Client: The target is a DUF4165 domain-containing protein from Enterobacteriaceae: MTLNLISGLDRYERVTVTRDSDKKVMYSSVSTKTSVADRIVAADGTEYYGKDMVLPALGEGTFTVVNETLDIRQTVVSTSTYHFIVD

The starting nanobody, numbered sequentially, is: QVQLQESGGGLVQAGGSLRLSCAASGSISSNNNMGWYRQAPGKQRELLASILYNGIRIYADSVKDRFTISRDNAKNTVYLQINSLKPEDTAVYYCNSNRIDSGGTLTQYWGQGTQVTVSS

Backbone model:
């Protein structure tokens, strides 16, 4: 499964995936820095910068996904938390 | 090309519920992800829930216990059940369809939005 992460120019994405049942960390990684080569153009012409990050197979269950956007000094500038349900 | 039409919004008292519908017209490939976003005045549009082409459901932390996304493939329609509504849920709610092709191009379609207003 691929996460399509949208953050902005000159950013890193740090993603941690934790299985809710036992708190096992299933994935933890930091993307490379976004650059002009990472531009994504939406069908309406809107421009975004982002990275794709490939997750391992998670199996059935529920998962907490924390996405931290980092600046060039690797300071967290925003955090988003999502819950995945895989059945 | 895809057109999305939201419905089901309106005025509701705090603690109430609404069911939002998003009917897709045109050809939606089985590889499309469907999602619900909202935007309140002066705020950025935020993802609330998504149902991926492979059936994985995603919820923002702020709504995970109150909102439920579902899909009826026979009707080409996606639903968002929104329960235990609070005044801070007041916003325009948008349906989205997206796909990233093999060349890395994101194809997105947005509906026109449906207003949800929660009174105290």
């Amino acid at each position: 499964m691929t996460l399509n992460l949208i953050s902005g120019l000159d950013r890193y994405e740090r993603v941690t995936v934790t299985r809710d049942s036992d708190k096992k960390v299933m994935y933890s990684s930091v993307s490379t820095k976004t650059s002009v080569a990472d531009r994504i153009v939406a069908a309406d012409g809107t421009e975004y910068y982002g990275k794709d990050m490939v997750l391992p197979a998670l199996g059935e269950g529920t998962f907490t996904v924390v996405n931290e956007t980092l600046d060039i000094r690797q300071t967290v500038v925003s955090t988003s938390t999502y819950h995945f349900i895989v059945d | 090309q895809v057109q999305l039409q939201e419905s089901g919004g309106g005025l509701v008292q705090a603690g109430g519920s609404l069911r939002l519908s998003c009917a897709a017209s045109g050809s939606i490939s089985s590889n499309n992800n469907m999602g619900w976003y909202r935007q309140a005045p002066g705020k950025q549009r935020e993802l609330l829930a998504s149902i991926l082409y492979n059936g994985i459901r995603i919820y923002a932390d702020s709504v995970k216990d109150r909102f439920t996304i579902s899909r009826d493939n026979a009707k080409n329609t996606v639903y968002l059940q929104i329960n235990s509504l609070k005044p801070e849920d007041t916003a325009v709610y948008y349906c989205n369809s997206n796909r990233i092709d093999s060349g890395g191009t994101l194809t997105q379609y947005w509906g026109q939005g449906t207003q949800v207003t929660v009174s105290s």

Consultant: All structures and binding effects here are computed predictions, with nothing measured.

Client: Binder I58 rests against target Y82 and F84, while G103 has no steady contact. What happens to affinity with I58V+G103S?

Consultant: Predicted affinity holds about steady, so the parent sequence stays. V58 reaches both aromatic rings, suggesting a smaller hydrophobic side chain suffices, and S103 remains unengaged.

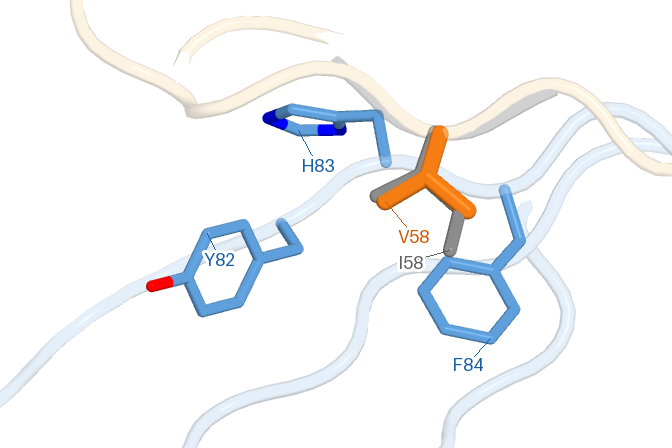
I58V beside target Y82, H83 and F84, with the old side chain gray, the new orange and the target blue. Dashes in these pictures mark polar contacts in a single prediction; the text goes by what most predictions agree on, which may be fewer bonds.

Client: Binder R57 lies against target I85, pairs with its backbone and salt-bridges D87. G55 grazes both, and I100 meets target N4. What happens to binding with G55A+R57K+I100F?

Consultant: Modelled binding deteriorates sharply, leaving no reliable pose. Crowding or a disturbed salt bridge is plausible, but the replacements cannot be separated.

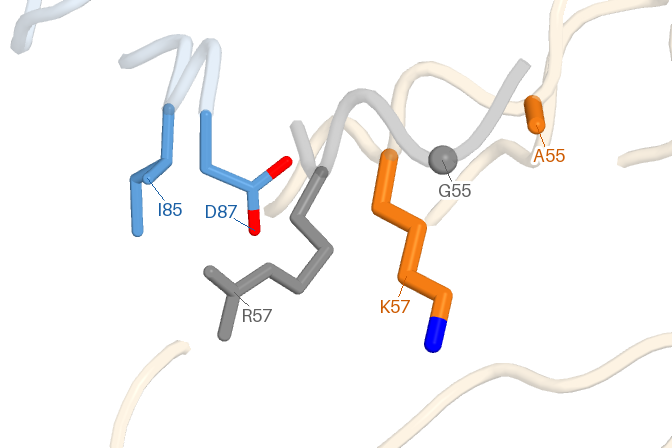
R57K and G55A near target I85 and D87.

Client: Binder T105 has no stable contact, and Q108 skims target A42, A43 and Y48. Does T105R+Q108D hold on any differently?

Consultant: Yes, it is predicted to lose much of its hold. The new charges may be unwelcome, though no trustworthy complex emerges to show why.

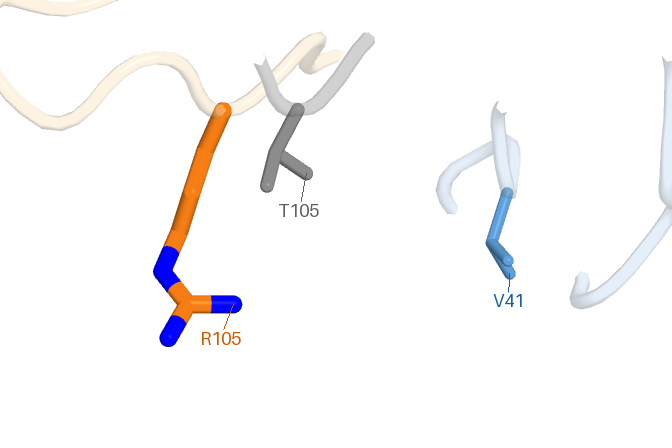
T105R laid onto the earlier pose, near target V41.

Client: Binder L106 leans on target I40, while T107 has no steady partner. Would L106I+T107R hurt the grip?

Consultant: Yes, weaker binding is expected. I106 now meets target D52, R107 finds no partner, and binder I100 leaves target N4. Trading a hydrophobic neighbour for an acidic one probably suits isoleucine poorly.

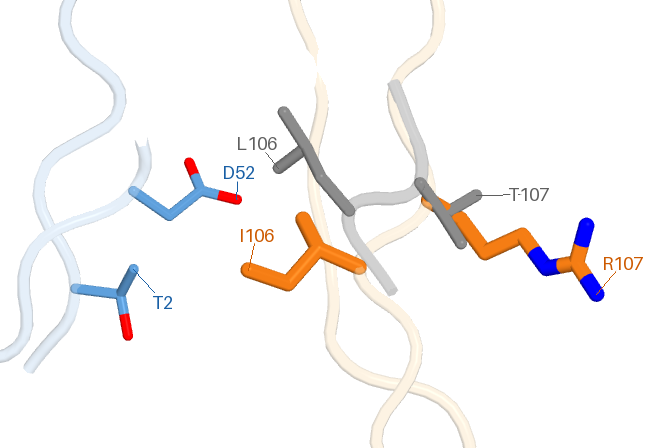
L106I and T107R with target T2 and D52, the old binder laid onto the new pose.

Client: What does R57L+Q108V do to affinity, given binder R57's bridge to target D87 and Q108's faint contacts around target A42?

Consultant: Predicted affinity falls steeply, and the pose becomes uncertain. Leucine cannot form that bridge, which may contribute.

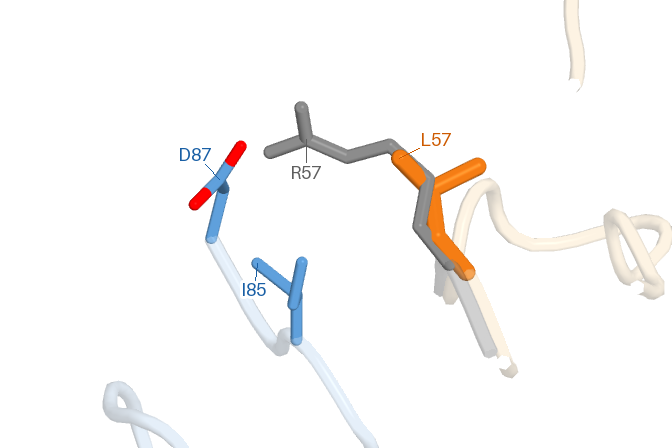
R57L beside target I85 and D87.

Client: Binder G55 brushes target I85 and D87, I58 contacts target Y82 and F84, and T107 is free. How does binding respond to G55E+I58M+T107K?

Consultant: It is expected to deteriorate greatly. Glutamate might repel target D87, but without a dependable structure that is conjecture.

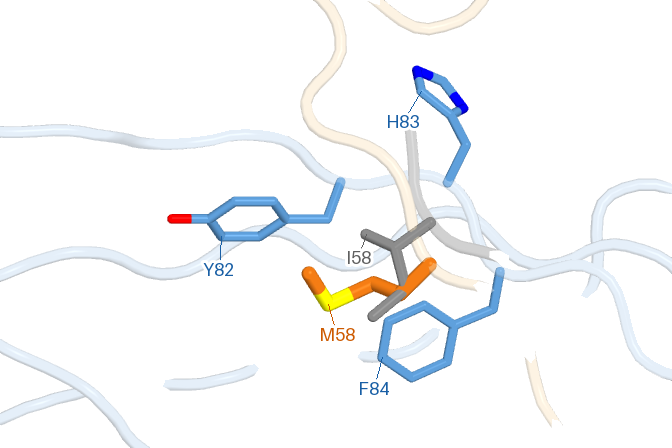
I58M beside target Y82, H83 and F84.

Client: The parent sequence is still the original, with Q108 just reaching target A42, A43 and Y48. Does Q108L change its hold?

Consultant: Yes, it is predicted to hold better, and becomes the parent sequence. L108 nestles against target I40, A42 and Y48 and makes a backbone hydrogen bond with A43. Binder L106 also takes over target N4 from I100. This largely hydrophobic patch probably suits leucine better than polar glutamine in this pose.

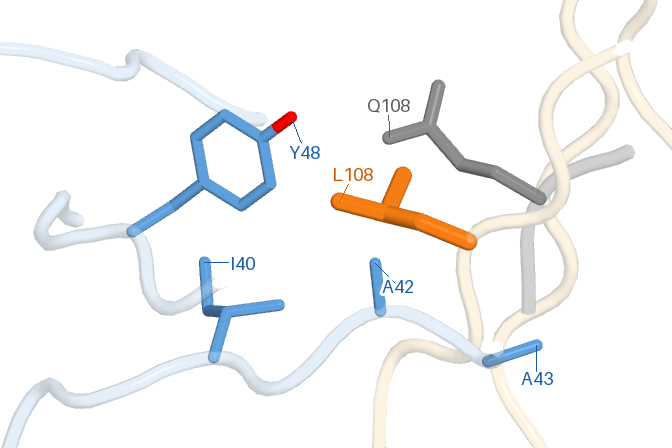
Q108L among target I40, A42, A43 and Y48.

Client: Binder M34 and S102 lack steady contacts, while L108 occupies that patch. Would M34L+S102G+L108Q hurt the grip?

Consultant: Yes, computed binding weakens. Q108 disengages, and binder L106, Y109 and W110 lose target N4, A43 and Y48 respectively. That fits undoing the previous step, although the other replacements may contribute.

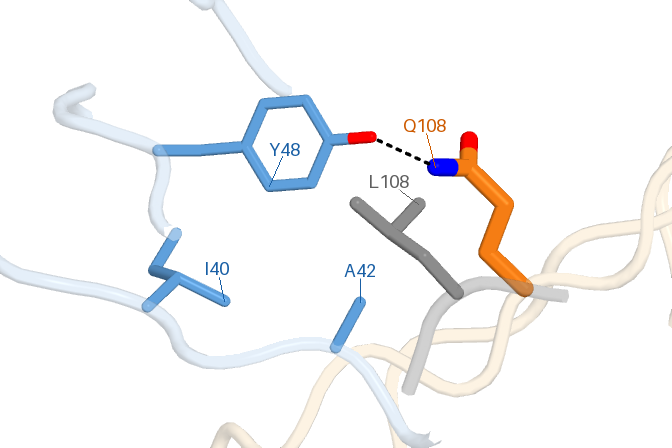
L108Q near target I40, A42 and Y48.

Client: Neither G103 nor G104 of the binder steadily touches the target. What happens to affinity with G103S+G104R?

Consultant: Predicted affinity rises, and both enter the parent sequence. S103 stays free. R104 salt-bridges target D52, lies along I40, hydrogen-bonds to the backbones of D38, R39 and G50, and pairs backbones with V41. Binder I100 gains target N4 and I40, and L106 bonds to target V41, while some contacts lapse, including L108's with target A42. Arginine's reach and charge plausibly explain the gain, though it is not tested alone.

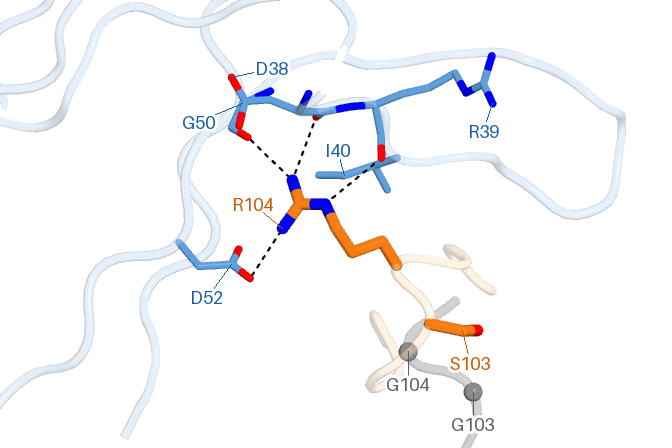
G104R and G103S with target D38, R39, I40, G50 and D52, the old binder laid onto the new pose.

Client: Binder N54 is unengaged, and R57 still holds target I85 and D87. What happens to binding with N54H+R57I?

Consultant: Modelled binding deteriorates severely. H54 picks up target M1, and I57 keeps the I85 contacts but loses the salt bridge, a likely cost.

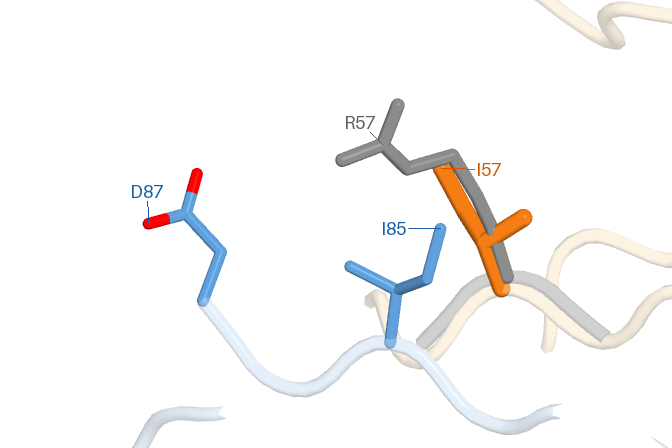
R57I beside target I85 and D87.

Client: Binder Y59 pairs with target H83's backbone and touches I85, R104 has its network around target D52, and T105 grazes target V41. Does Y59F+R104V+T105H hold differently?

Consultant: Yes, it is predicted to lose hold. F59 preserves its contacts, but V104 and H105 have none, and the pose shifts. New contacts with target I40 and A43 apparently cannot make up for the arginine network.

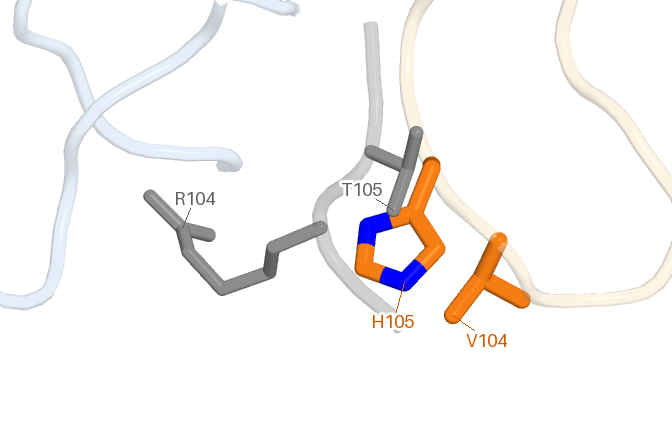
R104V and T105H, the old binder laid onto the new pose, with no target residue close enough to draw.

Client: Would T105I alone hurt the grip, where the binder's threonine skims target V41?

Consultant: No, predicted binding stays level, and the parent sequence is unchanged. Isoleucine also only skims V41, probably burying little extra surface.

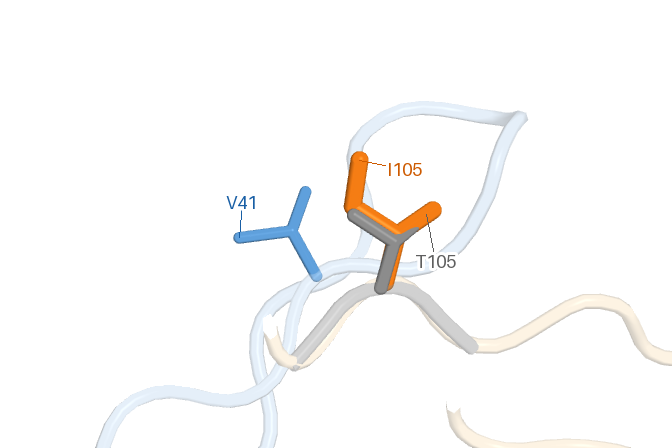
T105I near target V41.

Client: Binder I58 sits against target Y82 and F84, while T105 and L108 merely brush target V41 and Y48 respectively. What happens to affinity with I58V+T105I+L108Q?

Consultant: Computed affinity rises, making this the parent sequence. The contacts are essentially unchanged and do not explain the gain. L108 has already lost most of its packing, which may be why glutamine is now tolerated.

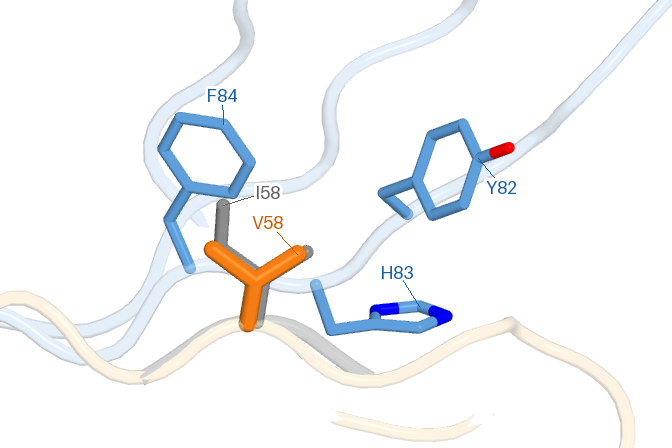
I58V against target Y82, H83 and F84.

Client: Binder R57 and Y59 engage target H83, I85 and D87. L106 now contacts target A42 and Y48 and pairs backbones with V41 and A43. How does binding fare with R57K+Y59R+L106M?

Consultant: It is expected to deteriorate. M106 keeps those contacts and adds target I40, but K57 lacks the D87 bridge and R59 leaves I85. Positive charge alone may not substitute for arginine's geometry at 57.

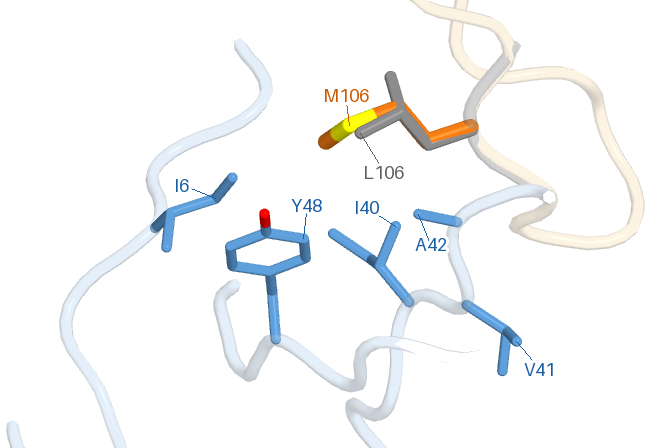
L106M among target I6, I40, V41, A42 and Y48.

Client: Binder V58 meets target Y82 and F84, R104 bridges to target D52, and L106 covers target A42 and Y48. Does V58K+R104D+L106E alter the hold?

Consultant: Yes, the predicted hold is far weaker, with no credible pose. Charges on hydrophobic patches and an aspartate facing D52 could all be costly.

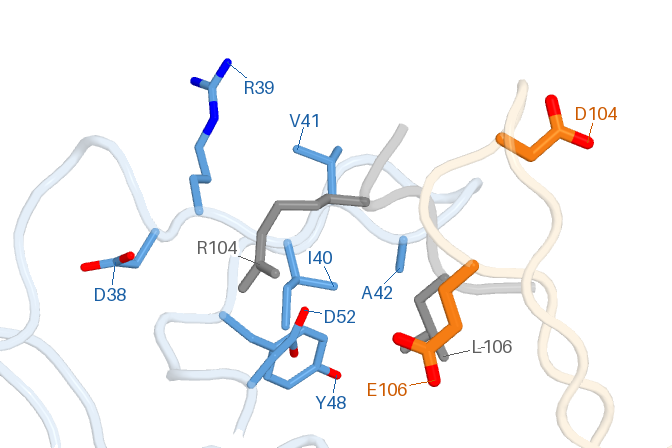
R104D and L106E laid onto the earlier pose, near target I40, A42, Y48 and D52.

Client: Would V58Y+L106K hurt the grip at those same target patches, Y82 with F84 and A42 with Y48?

Consultant: Yes, modelled binding weakens greatly. Both patches stay contacted, but K106 loses the backbone bond to target A43, and binder R57 stops packing against target I85. Tyrosine may be too bulky, and lysine costly to bury.

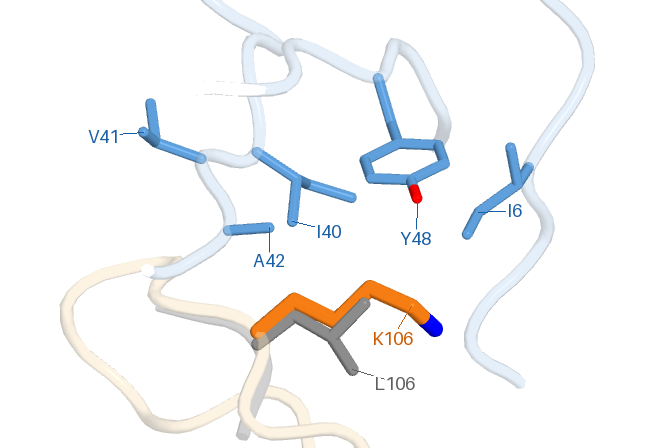
L106K among target I6, I40, V41, A42 and Y48.

Client: Binder Y53 lightly touches target M1 and T2, and L106 rests on target A42 and Y48. What happens to affinity with Y53D+L106V?

Consultant: Predicted affinity falls. D53 makes no steady contact, and V106 keeps its backbone bonds but loses the packing, probably because valine is too short.

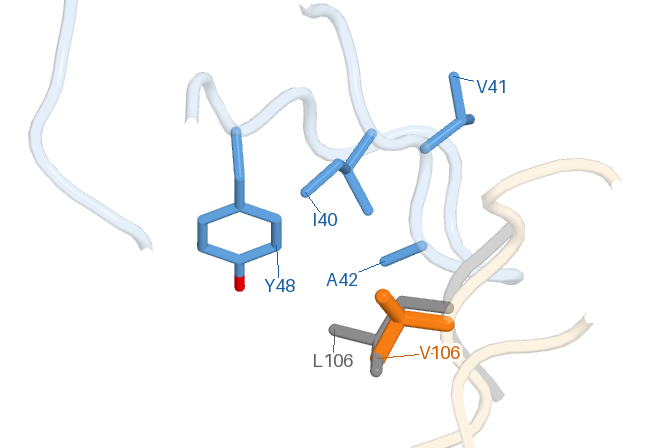
L106V near target I40, V41, A42 and Y48.

Client: Binder V58 contacts target Y82 and F84, while I105 grazes target V41. What happens to binding with V58I+I105R?

Consultant: Computed binding deteriorates sharply, which the unchanged contacts do not explain. Earlier parent sequences tolerate I58, so suspicion falls on R105, without proof.

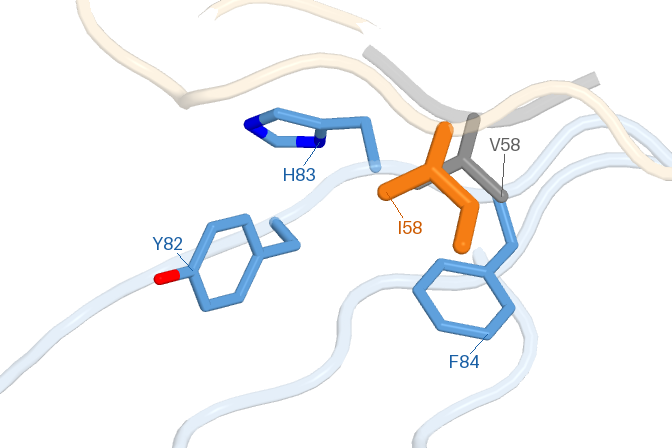
V58I beside target Y82, H83 and F84.

Client: With binder V58 on those rings and R104 bonded around target D52, does V58D+R104M hold any differently?

Consultant: Yes, a large loss of hold is predicted, and no pose is convincing. Aspartate probably suits the aromatic patch poorly, and methionine cannot supply arginine's charge or side-chain hydrogen bonds.

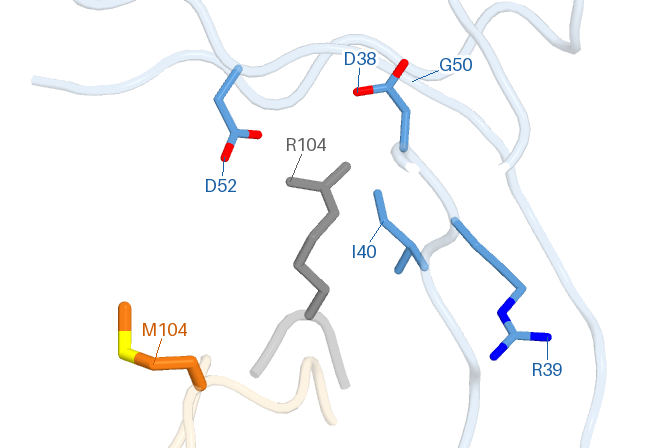
R104M laid onto the earlier pose, near target D38, R39, I40, G50 and D52.

Client: Which design comes out best overall?

Consultant: The one carrying I58V+G103S+G104R+T105I, predicted to bind far better than the start, with a confidently modelled interface: QVQLQESGGGLVQAGGSLRLSCAASGSISSNNNMGWYRQAPGKQRELLASILYNGIRVYADSVKDRFTISRDNAKNTVYLQINSLKPEDTAVYYCNSNRIDSSRILTQYWGQGTQVTVSS

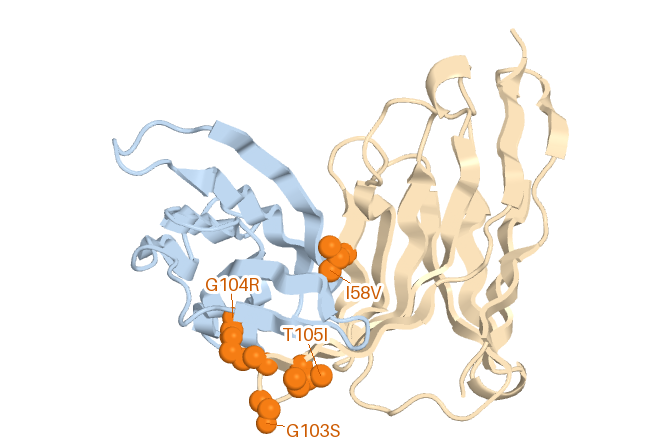
The final complex, target pale blue and binder pale orange, with side chains that differ from the start as orange spheres.

Client: What does this target want from a binder?

Consultant: The predictions favor backbone pairing along two target stretches. Along T81 to D87, binder R57, Y59 and D61 supply it, supported by packing from L47, I56, A60 and K64. The preferred side chains are arginine at 57 for target D87, a compact hydrophobic one at 58 for target Y82 and F84, and an aromatic at 59 for target I85.

Along target D38 to A43, they favor binder I100 against I40, arginine at 104 reaching the target's backbone and D52, and a leucine-sized hydrophobic residue at 106 covering A42 and Y48.

Designs fare worse when they lose either arginine, put charge at 58 or 106, or carry arginine at 105. Most replacements come in groups, so these individual preferences remain inferences.